Antibody Fv edits against a Lactobacillus S24 family peptidase

This site on an S24 family peptidase from Lactobacillus poses a problem of mixed chemistry. Its strands expose phenylalanines and valines, while an adjoining turn presents asparagine, arginine and lysine. A binder has to cover the nonpolar surface without leaving those polar groups buried and unpaired.

Target sequence: MTRKVTTIRFSGHEMEPEIMPGDTLYIEDNKHVKPGDIVITTTDDEPLVIGHYFKVNRKDVLFPSNPAYGPCILKNGEIERIIGKVIGLARSLRTEDKQHEPN

Starting Fv: VH: QVQLVQSGAEVKKPGASVKVSCKASGYTFGPYFINWVRQAPGQGLEWMGWIFPFNGGTNYAQKVQGRVTMTADTSTSTAYMDLRSLRSDDTAVYYCARLEYWDEDEDLSSEGVWGQGTTVTVSS VL: DIVMTQTPLSLSVTPGQPASISCKSSQSLLDSDGYNYLYWYLQKPGQPPQLLIYEASNRASGVPDRFSGSGSGTDFTLKISRVEAEDVGIYYCMQFLSFNPTFGQGTKVEIK

Folding the sequences together gives this model.
């Protein structure tokens, strides 16, 4: 059965340089996560959290790609509420638009 | 077996720097913190900081902030701790440690593994 | 930082007698997953610390039955039912609730 794929435009910096602000993320509605998958979820504290999934010391943990950001330890039950897995991205290469953007 | 093997003892003068290595084996290196902990002669354990090898992220104890750099090379499964501007009160045994533990059978039980320690002596 | 307080700081025990070490944390180590993130280590003379007890009450592999951990939340106890000569060293409690661990001051255990 083909899983639903949705898109979001990512605006955060926590996944740099792997995922950049302005990238369109392709998200598969799939709650069966494996170590290393890029997962998007909601938590009690944050409406959108993204990172590479690992289970560390009994905890489900999302690790951002950007070293300036720390890992997000998911509370009990939060992993069951994932939005989905990032399976692809699209990025604009139009440098002209960026050069004309406001200061 | 899960192991952390550290570089050998160092003798340094005040103002110098030291770089201690910690080679990991027997587990997937990236998604586990490497903690650095030191112990001055006759004293307790003092946490210095951690590195997360997956993304290179670090967090340092306030006492050593500004003098320490922790790095990791995932291709060799090796973590490094570089302590600069050494003082006599930096004389200690320096440990690297993996402190995460779980009881699942997909990996070894008792994952709280410590390196053997590296003695750093700072004297004039 | 979560402050870990051990008592006593030193303990002199007749061989074969019990010993008990208390560890108190400045905040609860019982997480929403139902586990206490409290660990006990023994550092024998000249050696790195070795894990004895994980998650407050579970013995690590190869640790003798005479060691037991108990407690929950902020109050924890390590017990040695019958102290042997090989049990000499410094015992530390450690919290690892988050990724910034903190240690108790240590309890030195000696044989009388």
């Amino acid at each position: 059965m083909t899983r639903k794929v949705t898109t979001i435009r990512f605006s955060g910096h926590e996944m740099e340089p792997e995922i950049m602000p302005g990238d369109t993320l392709y998200i598969e509605d799939n709650k069966h996560v494996k170590p290393g998958d890029i997962v998007i979820t909601t938590t009690d504290d944050e409406p959108l959290v993204i990172g590479h999934y690992f289970k560390v010391n009994r905890k489900d943990v999302l690790f951002p790609s950007n070293p300036a950001y720390g890992p997000c330890i998911l509370k009990n039950g939060e992993i069951e509420r994932i939005i989905g897995k990032v399976i692809g991205l699209a990025r604009s290469l139009r440098t002209e638009d960026k050069q004309h953007e406001p200061n | 077996q899960v192991q952390l093997v550290q570089s050998g003892a160092e003798v340094k003068k005040p103002g110098a720097s030291v770089k201690v290595s910690c080679k990991a084996s027997g587990y997937t290196f990236g998604p586990y913190f490497i903690n650095w902990v030191r112990q001055a002669p006759g004293q307790g354990l003092e946490w210095m900081g951690w590195i997360f090898p997956f993304n290179g992220g670090t967090n340092y104890a306030q006492k050593v902030q500004g003098r320490v750099t922790m790095t990791a090379d995932t291709s060799t499964s090796t973590a490094y701790m570089d302590l600069r501007s050494l003082r006599s009160d930096d004389t200690a045994v320096y440990y690297c440690a993996r402190l995460e533990y779980w009881d699942e059978d997909e990996d070894l039980s008792s994952e709280g593994v410590w390196g053997q320690g590296t003695t750093v002596t700072v004297s004039s | 930082d979560i402050v870990m307080t051990q008592t006593p700081l030193s303990l002199s025990v007749t061989p074969g007698q019990p010993a008990s070490i208390s560890c108190k944390s400045s905040q609860s180590l019982l997480d929403s997953d139902g586990y206490n993130y409290l660990y006990w280590y023994l550092q024998k003379p000249g050696q790195p610390p070795q894990l004895l007890i994980y998650e407050a009450s579970n013995r690590a592999s190869g640790v003798p039955d005479r060691f037991s951990g108990s407690g929950s939340g902020t109050d924890f106890t390590l017990k040695i039912s019958r102290v042997e000569a090989e049990d000499v060293g410094i015992y530390y409690c450690m919290q690892f609730l988050s990724f910034n661990p903190t240690f108790g001051q240590g309890t030195k255990v000696e044989i009388k």

All structures and binding outcomes here are predictions, with no experimental measurement behind them. Binder residues carry H: or L: for the heavy or light chain, and target residues have no prefix. Numbering is sequential along each chain.

In the starting model, H:Phe33 and H:Phe52 lie against Phe63, H:Phe54 covers His52 and Phe54, and L:Phe99 meets Val61, Pro71 and Ile73. At the turn, L:Tyr39 hydrogen-bonds to Asn57, L:Glu55 and H:Asp103 pair with Arg58, and L:Asp31 pairs with Lys59. Each mutant is built on and compared with the incumbent, the best design so far.

1. H:Asp103Tyr, in CDR-H3, comes out about level with the starting design in the prediction. The aspartate's salt bridge to Arg58 gives way to a tyrosine packed against the same residue. Arginine can accept either an acid or an aromatic face, so one interaction may compensate for the other. The starting design remains the incumbent.

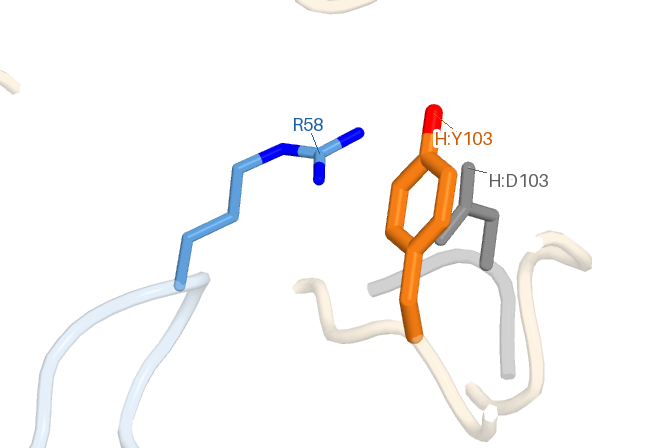
H:Asp103Tyr beside Arg58, with the old binder laid onto the new pose, the old side chain gray, the new one orange and the target blue. Each close-up shows one of several predicted models, with close polar atoms joined by dashes; the discussion ignores those that don't recur across predictions.

2. H:Tyr101Gln, also in CDR-H3, is expected to give a stronger binder. Both residues hydrogen-bond to Asn57 through their backbone, which requires no particular side chain. Elsewhere, L:Tyr37 loses its packing with Asn57 and L:Phe99 leaves Pro71, so the contacts do not explain the gain. The edit is carried forward.

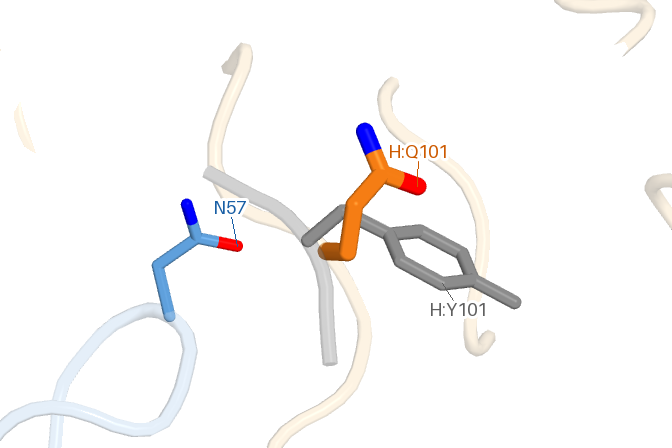
H:Tyr101Gln next to target Asn57.

3. H:Asp103Ser with L:Leu97Tyr, in CDR-L3, comes out behind in the prediction. H:Asp103 only grazes Lys55 in this incumbent, whereas the serine makes a backbone hydrogen bond to Arg58. The backbone bond from L:97 to Lys59 survives. H:Trp102 and L:Tyr37 gain packing, but H:Gln101 loses its bond to Asn57 and L:Phe99 leaves Val56. Those losses may outweigh the gains, though neither edit can be blamed alone. Both are dropped.

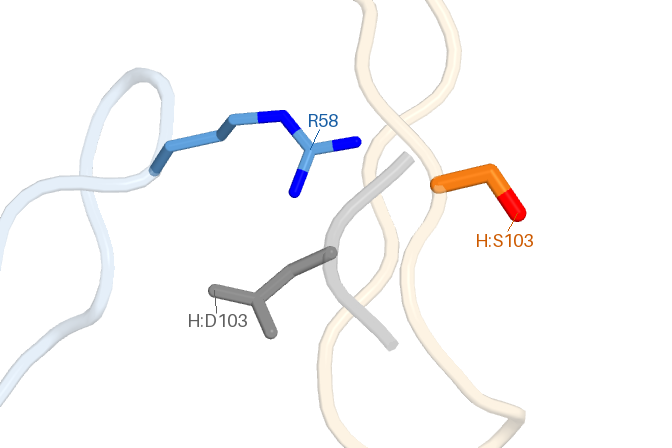
H:Asp103Ser and target Arg58, with the old binder superposed on the new pose.

4. The mutant combining H:Phe33Asp, H:Gly56Ser and H:Asp103Gly, one in each heavy-chain CDR, is expected to be a far weaker binder. It cannot be placed reliably on the target, so its contacts are unknown. Beforehand, H:Phe33 rests on Phe63, while H:Gly56 and H:Asp103 merely brush Pro67 and Lys55. Putting a carboxylate against an aromatic patch is a plausible cost, but exchanging glycines could also reshape the loops. The incumbent stands.

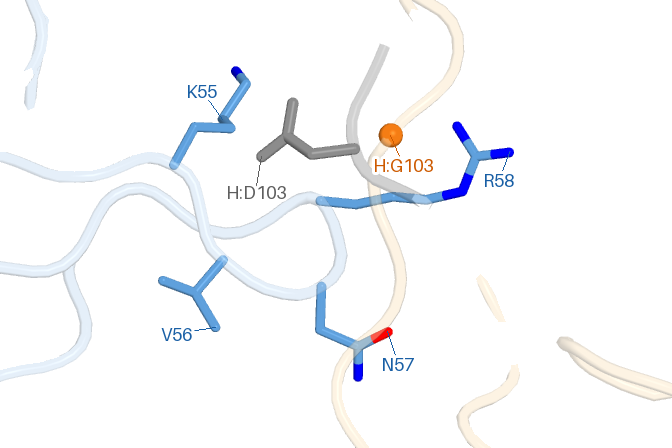
H:Asp103Gly with target Lys55, Val56, Asn57 and Arg58.

5. H:Trp50Arg in CDR-H2 and L:Phe99Tyr in CDR-L3 together come out behind in the prediction. The tryptophan's light touch on Pro71 goes, and the arginine finds no lasting partner. Where L:Phe99 spans Val56, Val61 and Ile73, tyrosine keeps only Ile73, perhaps because its hydroxyl suits this nonpolar patch poorly. L:Leu97 also loses its backbone bond to Lys59, although L:Asp33 gains a salt bridge there and L:Tyr37 returns to Asn57. The two effects cannot be separated, and neither edit is kept.

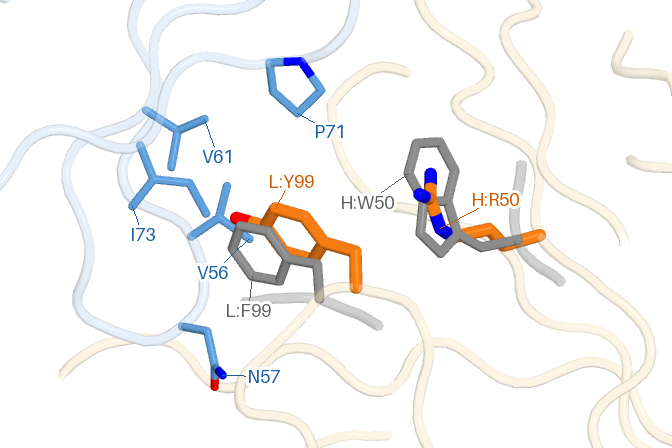
L:Phe99Tyr and H:Trp50Arg with target Val56, Asn57, Val61, Pro71 and Ile73.

6. With H:Phe52Val and H:Gly57Ile, both in CDR-H2, the mutant falls far behind in the prediction. No dependable pose emerges. In the incumbent, H:Phe52 packs against Phe63 and H:Gly57 skims Pro67. Valine may be too short to replace the ring, and a branched isoleucine may crowd the loop or restrict its backbone. Both edits are discarded.

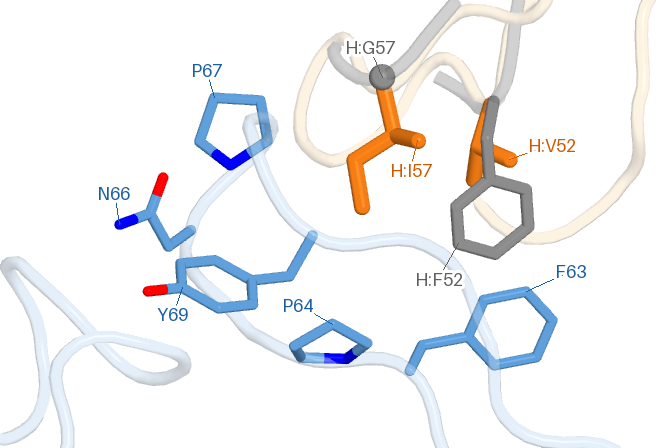
H:Gly57Ile and H:Phe52Val laid onto the earlier design's pose, near target Phe63, Pro64, Asn66, Pro67 and Tyr69.

7. L:Phe96Tyr, in CDR-L3, is expected to make a much stronger binder. Either ring lies against Asn57, and the added contact is between L:Phe99 and Lys59. The hydroxyl may suit the polar surroundings or help seat the loop, but it shows no hydrogen bond to the target, and the contacts hardly account for so large a gain. This mutant becomes the incumbent.

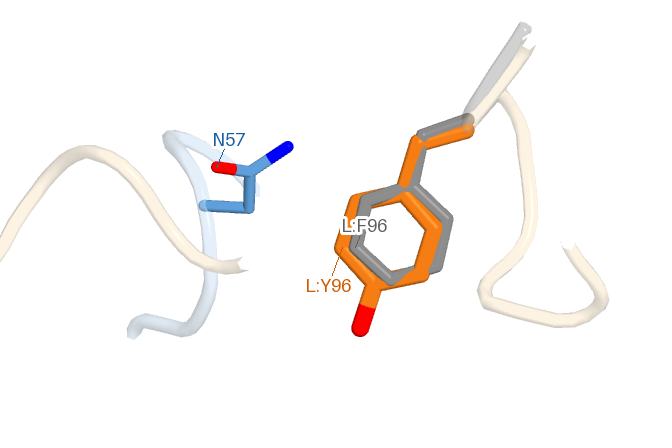
L:Phe96Tyr beside target Asn57.

8. H:Asn55Ser (CDR-H2), L:Tyr35Lys (CDR-L1) and L:Ala56Gln (CDR-L2) are jointly expected to give a weaker binder. The shorter serine loses the asparagine's hydrogen bond to the Pro64 backbone. Lysine still lies along Arg58, but replaces the tyrosine's hydrogen bond with a positive charge close to another. Position L:56 makes no persistent contact either way. Lost bonds and repulsion could both contribute, and the incumbent is retained.

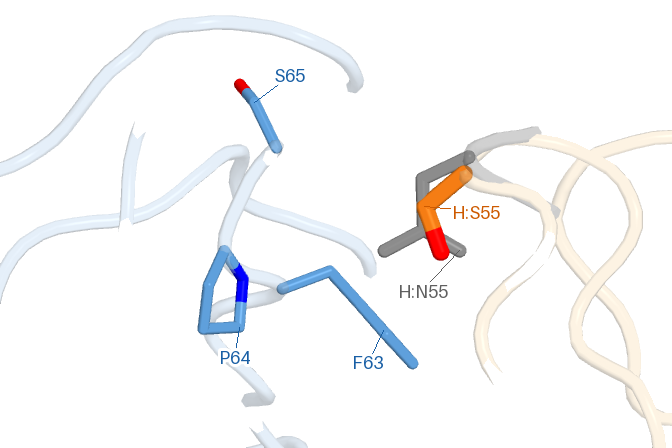
H:Asn55Ser with target Phe63, Pro64 and Ser65.

9. H:Leu99His, at the start of CDR-H3, comes out behind in the prediction. Both side chains only just reach Asn57, yet H:Phe33 loses packing with Val56 and L:Phe99 with Lys59. The cost therefore seems indirect, with a polar ring perhaps supporting the neighbouring loops less well. Leucine stays.

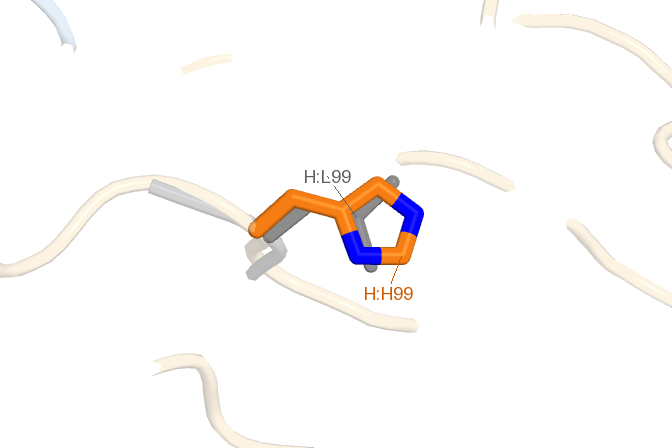
H:Leu99His, with no target residue near enough to draw.

10. The combination of H:Glu104Trp, L:Tyr35Gln and L:Leu97Tyr is expected to be a much weaker binder. In CDR-H3, glutamate packed against Lys55 becomes tryptophan packed against Pro35, removing an acid from beside a basic residue. Glutamine at L:35 gives up both the hydrogen bond and the close packing with Arg58, while L:97 keeps its backbone bond to Lys59. Removing L:Tyr35 and introducing L:Tyr97 have each now accompanied two setbacks, though never alone. Nothing is carried forward.

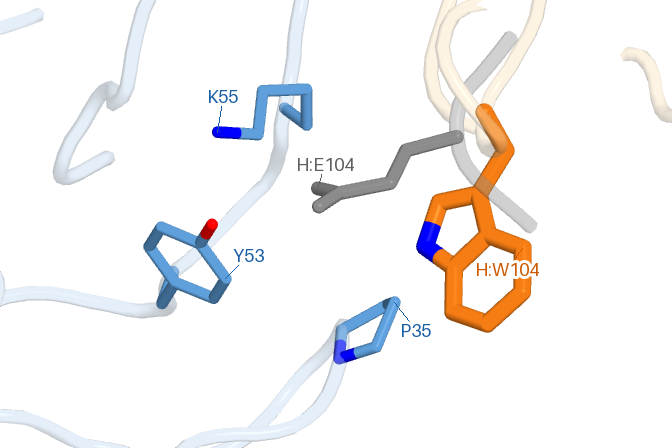
H:Glu104Trp with target Pro35, Tyr53 and Lys55.

11. H:Trp102Phe, in CDR-H3, leaves predicted binding essentially unchanged. The smaller ring keeps Arg58 but lets go of Asn57, as does L:Tyr96. Meanwhile H:Glu106 gains packing and a salt bridge with Lys55, which may balance those losses. The incumbent keeps its tryptophan.

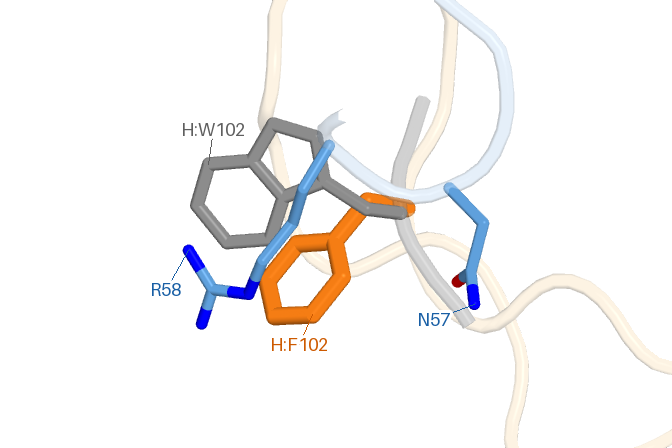
H:Trp102Phe beside target Asn57 and Arg58.

12. H:Phe33Leu, H:Trp102Phe and L:Phe99Leu together come out ahead in the prediction. At L:99, leucine retains Val56 and Ile73 and exchanges Lys59 and Val61 for Pro71. H:Leu33 only brushes Val56 and Phe63, where phenylalanine packs closely, and H:Phe102 no longer holds the tryptophan's contacts with Asn57 and Arg58. L:Ser32 also loses a hydrogen bond to the Asn76 backbone. Smaller nonpolar residues may ease the fit, but the thinner contacts do not explain the gain or identify its source. All three edits enter the incumbent.

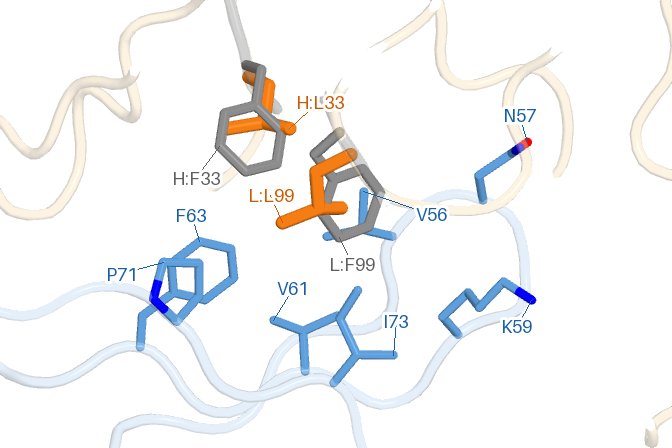
L:Phe99Leu and H:Phe33Leu among target Val56, Asn57, Lys59, Val61, Phe63, Pro71 and Ile73.

13. H:Gln101Tyr, restoring the starting residue, and L:Pro101Ile in CDR-L3 are together expected to yield a stronger binder. Position H:101 grazes Asn57 before and after, and L:101 has no stable target contact in either form. H:Leu33 now settles against Val56, suggesting an indirect adjustment. Since glutamine comes out ahead in mutant 2, either replacing the proline helps or the preference at H:101 depends on its surroundings. Both edits are kept.

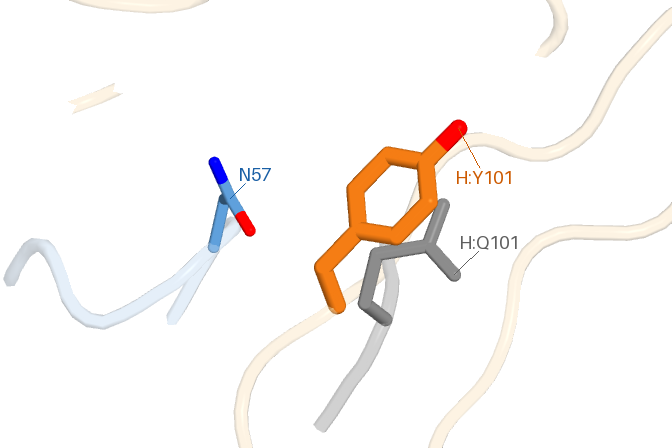
H:Gln101Tyr near target Asn57.

14. L:Tyr96His comes out behind in the prediction. Histidine preserves the packing with Asn57 and even adds a backbone hydrogen bond to it, so the contacts leave the loss unexplained. Taken with mutant 7, this suggests that tyrosine's combination of ring size and polar tip suits the position. Tyrosine is retained.

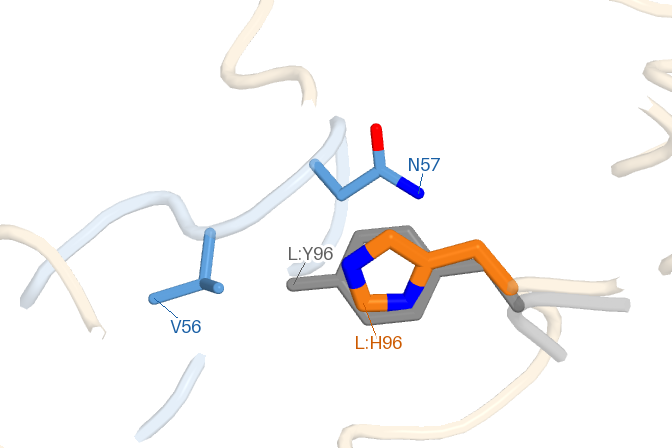
L:Tyr96His with target Val56 and Asn57.

15. H:Gly112His, near the end of CDR-H3, roughly ties with the incumbent in the prediction. Neither residue engages the target consistently. H:Glu100 gains packing with Asn57 and H:Asp107 a salt bridge with Arg58, but these bring no clear computed benefit. The edit is not adopted.

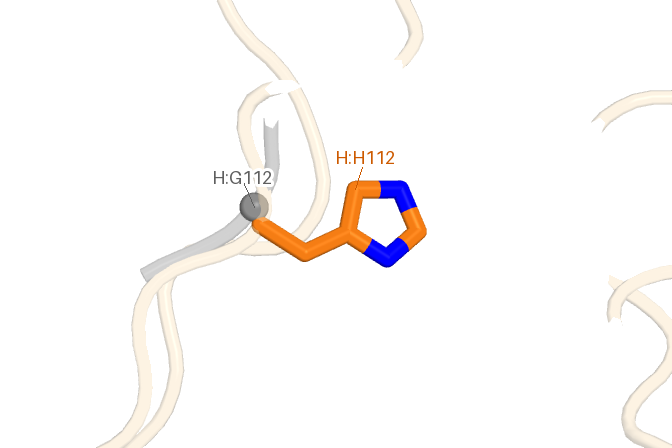
H:Gly112His, with no target residue within drawing range.

The best design overall is mutant 13, which has a confidently modelled interface and is expected to be a far stronger binder than the start. It carries H:Phe33Leu, H:Trp102Phe, L:Phe96Tyr, L:Phe99Leu and L:Pro101Ile.

Final Fv: VH: QVQLVQSGAEVKKPGASVKVSCKASGYTFGPYLINWVRQAPGQGLEWMGWIFPFNGGTNYAQKVQGRVTMTADTSTSTAYMDLRSLRSDDTAVYYCARLEYFDEDEDLSSEGVWGQGTTVTVSS VL: DIVMTQTPLSLSVTPGQPASISCKSSQSLLDSDGYNYLYWYLQKPGQPPQLLIYEASNRASGVPDRFSGSGSGTDFTLKISRVEAEDVGIYYCMQYLSLNITFGQGTKVEIK

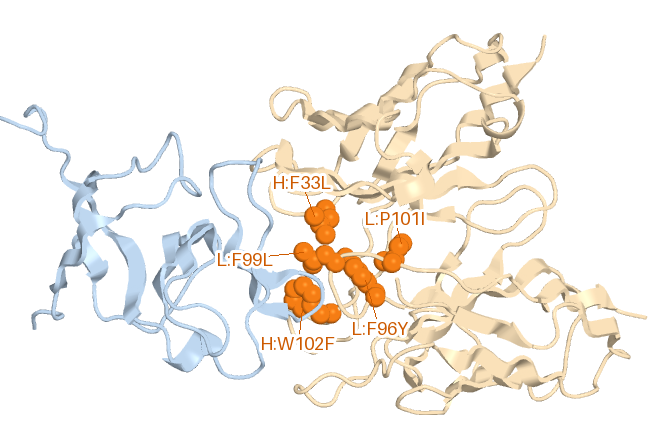
The whole final complex, with the target pale blue, the binder pale orange and side chains that differ from the start as orange spheres.

Around the target's polar turn, the predictions favor tyrosines and acids. The clearest preference is for tyrosine at L:96, against Asn57, over phenylalanine or histidine. In the final model L:Tyr39 also bonds to Asn57, L:Tyr35 and L:Glu55 hold Arg58, and L:Asp31 and the L:Leu97 backbone hold Lys59, although none of these is tested alone.

Over the nonpolar surface, they favor aromatic rings at H:52 and H:54 around target Phe54 and Phe63, with H:Asn55 bonding to the Pro64 backbone. Leucine serves at H:33 against Val56, and at L:99 against Val56, Val61, Pro71 and Ile73.

The predictions disfavor histidine at H:99. On the less certain evidence of combined edits, they also argue against charge at H:33 or H:50, tyrosine at L:97 or L:99, shrinking H:Phe52, adding bulk at H:57 and replacing L:Tyr35. An extra hydrogen bond or salt bridge does not by itself mean stronger predicted binding.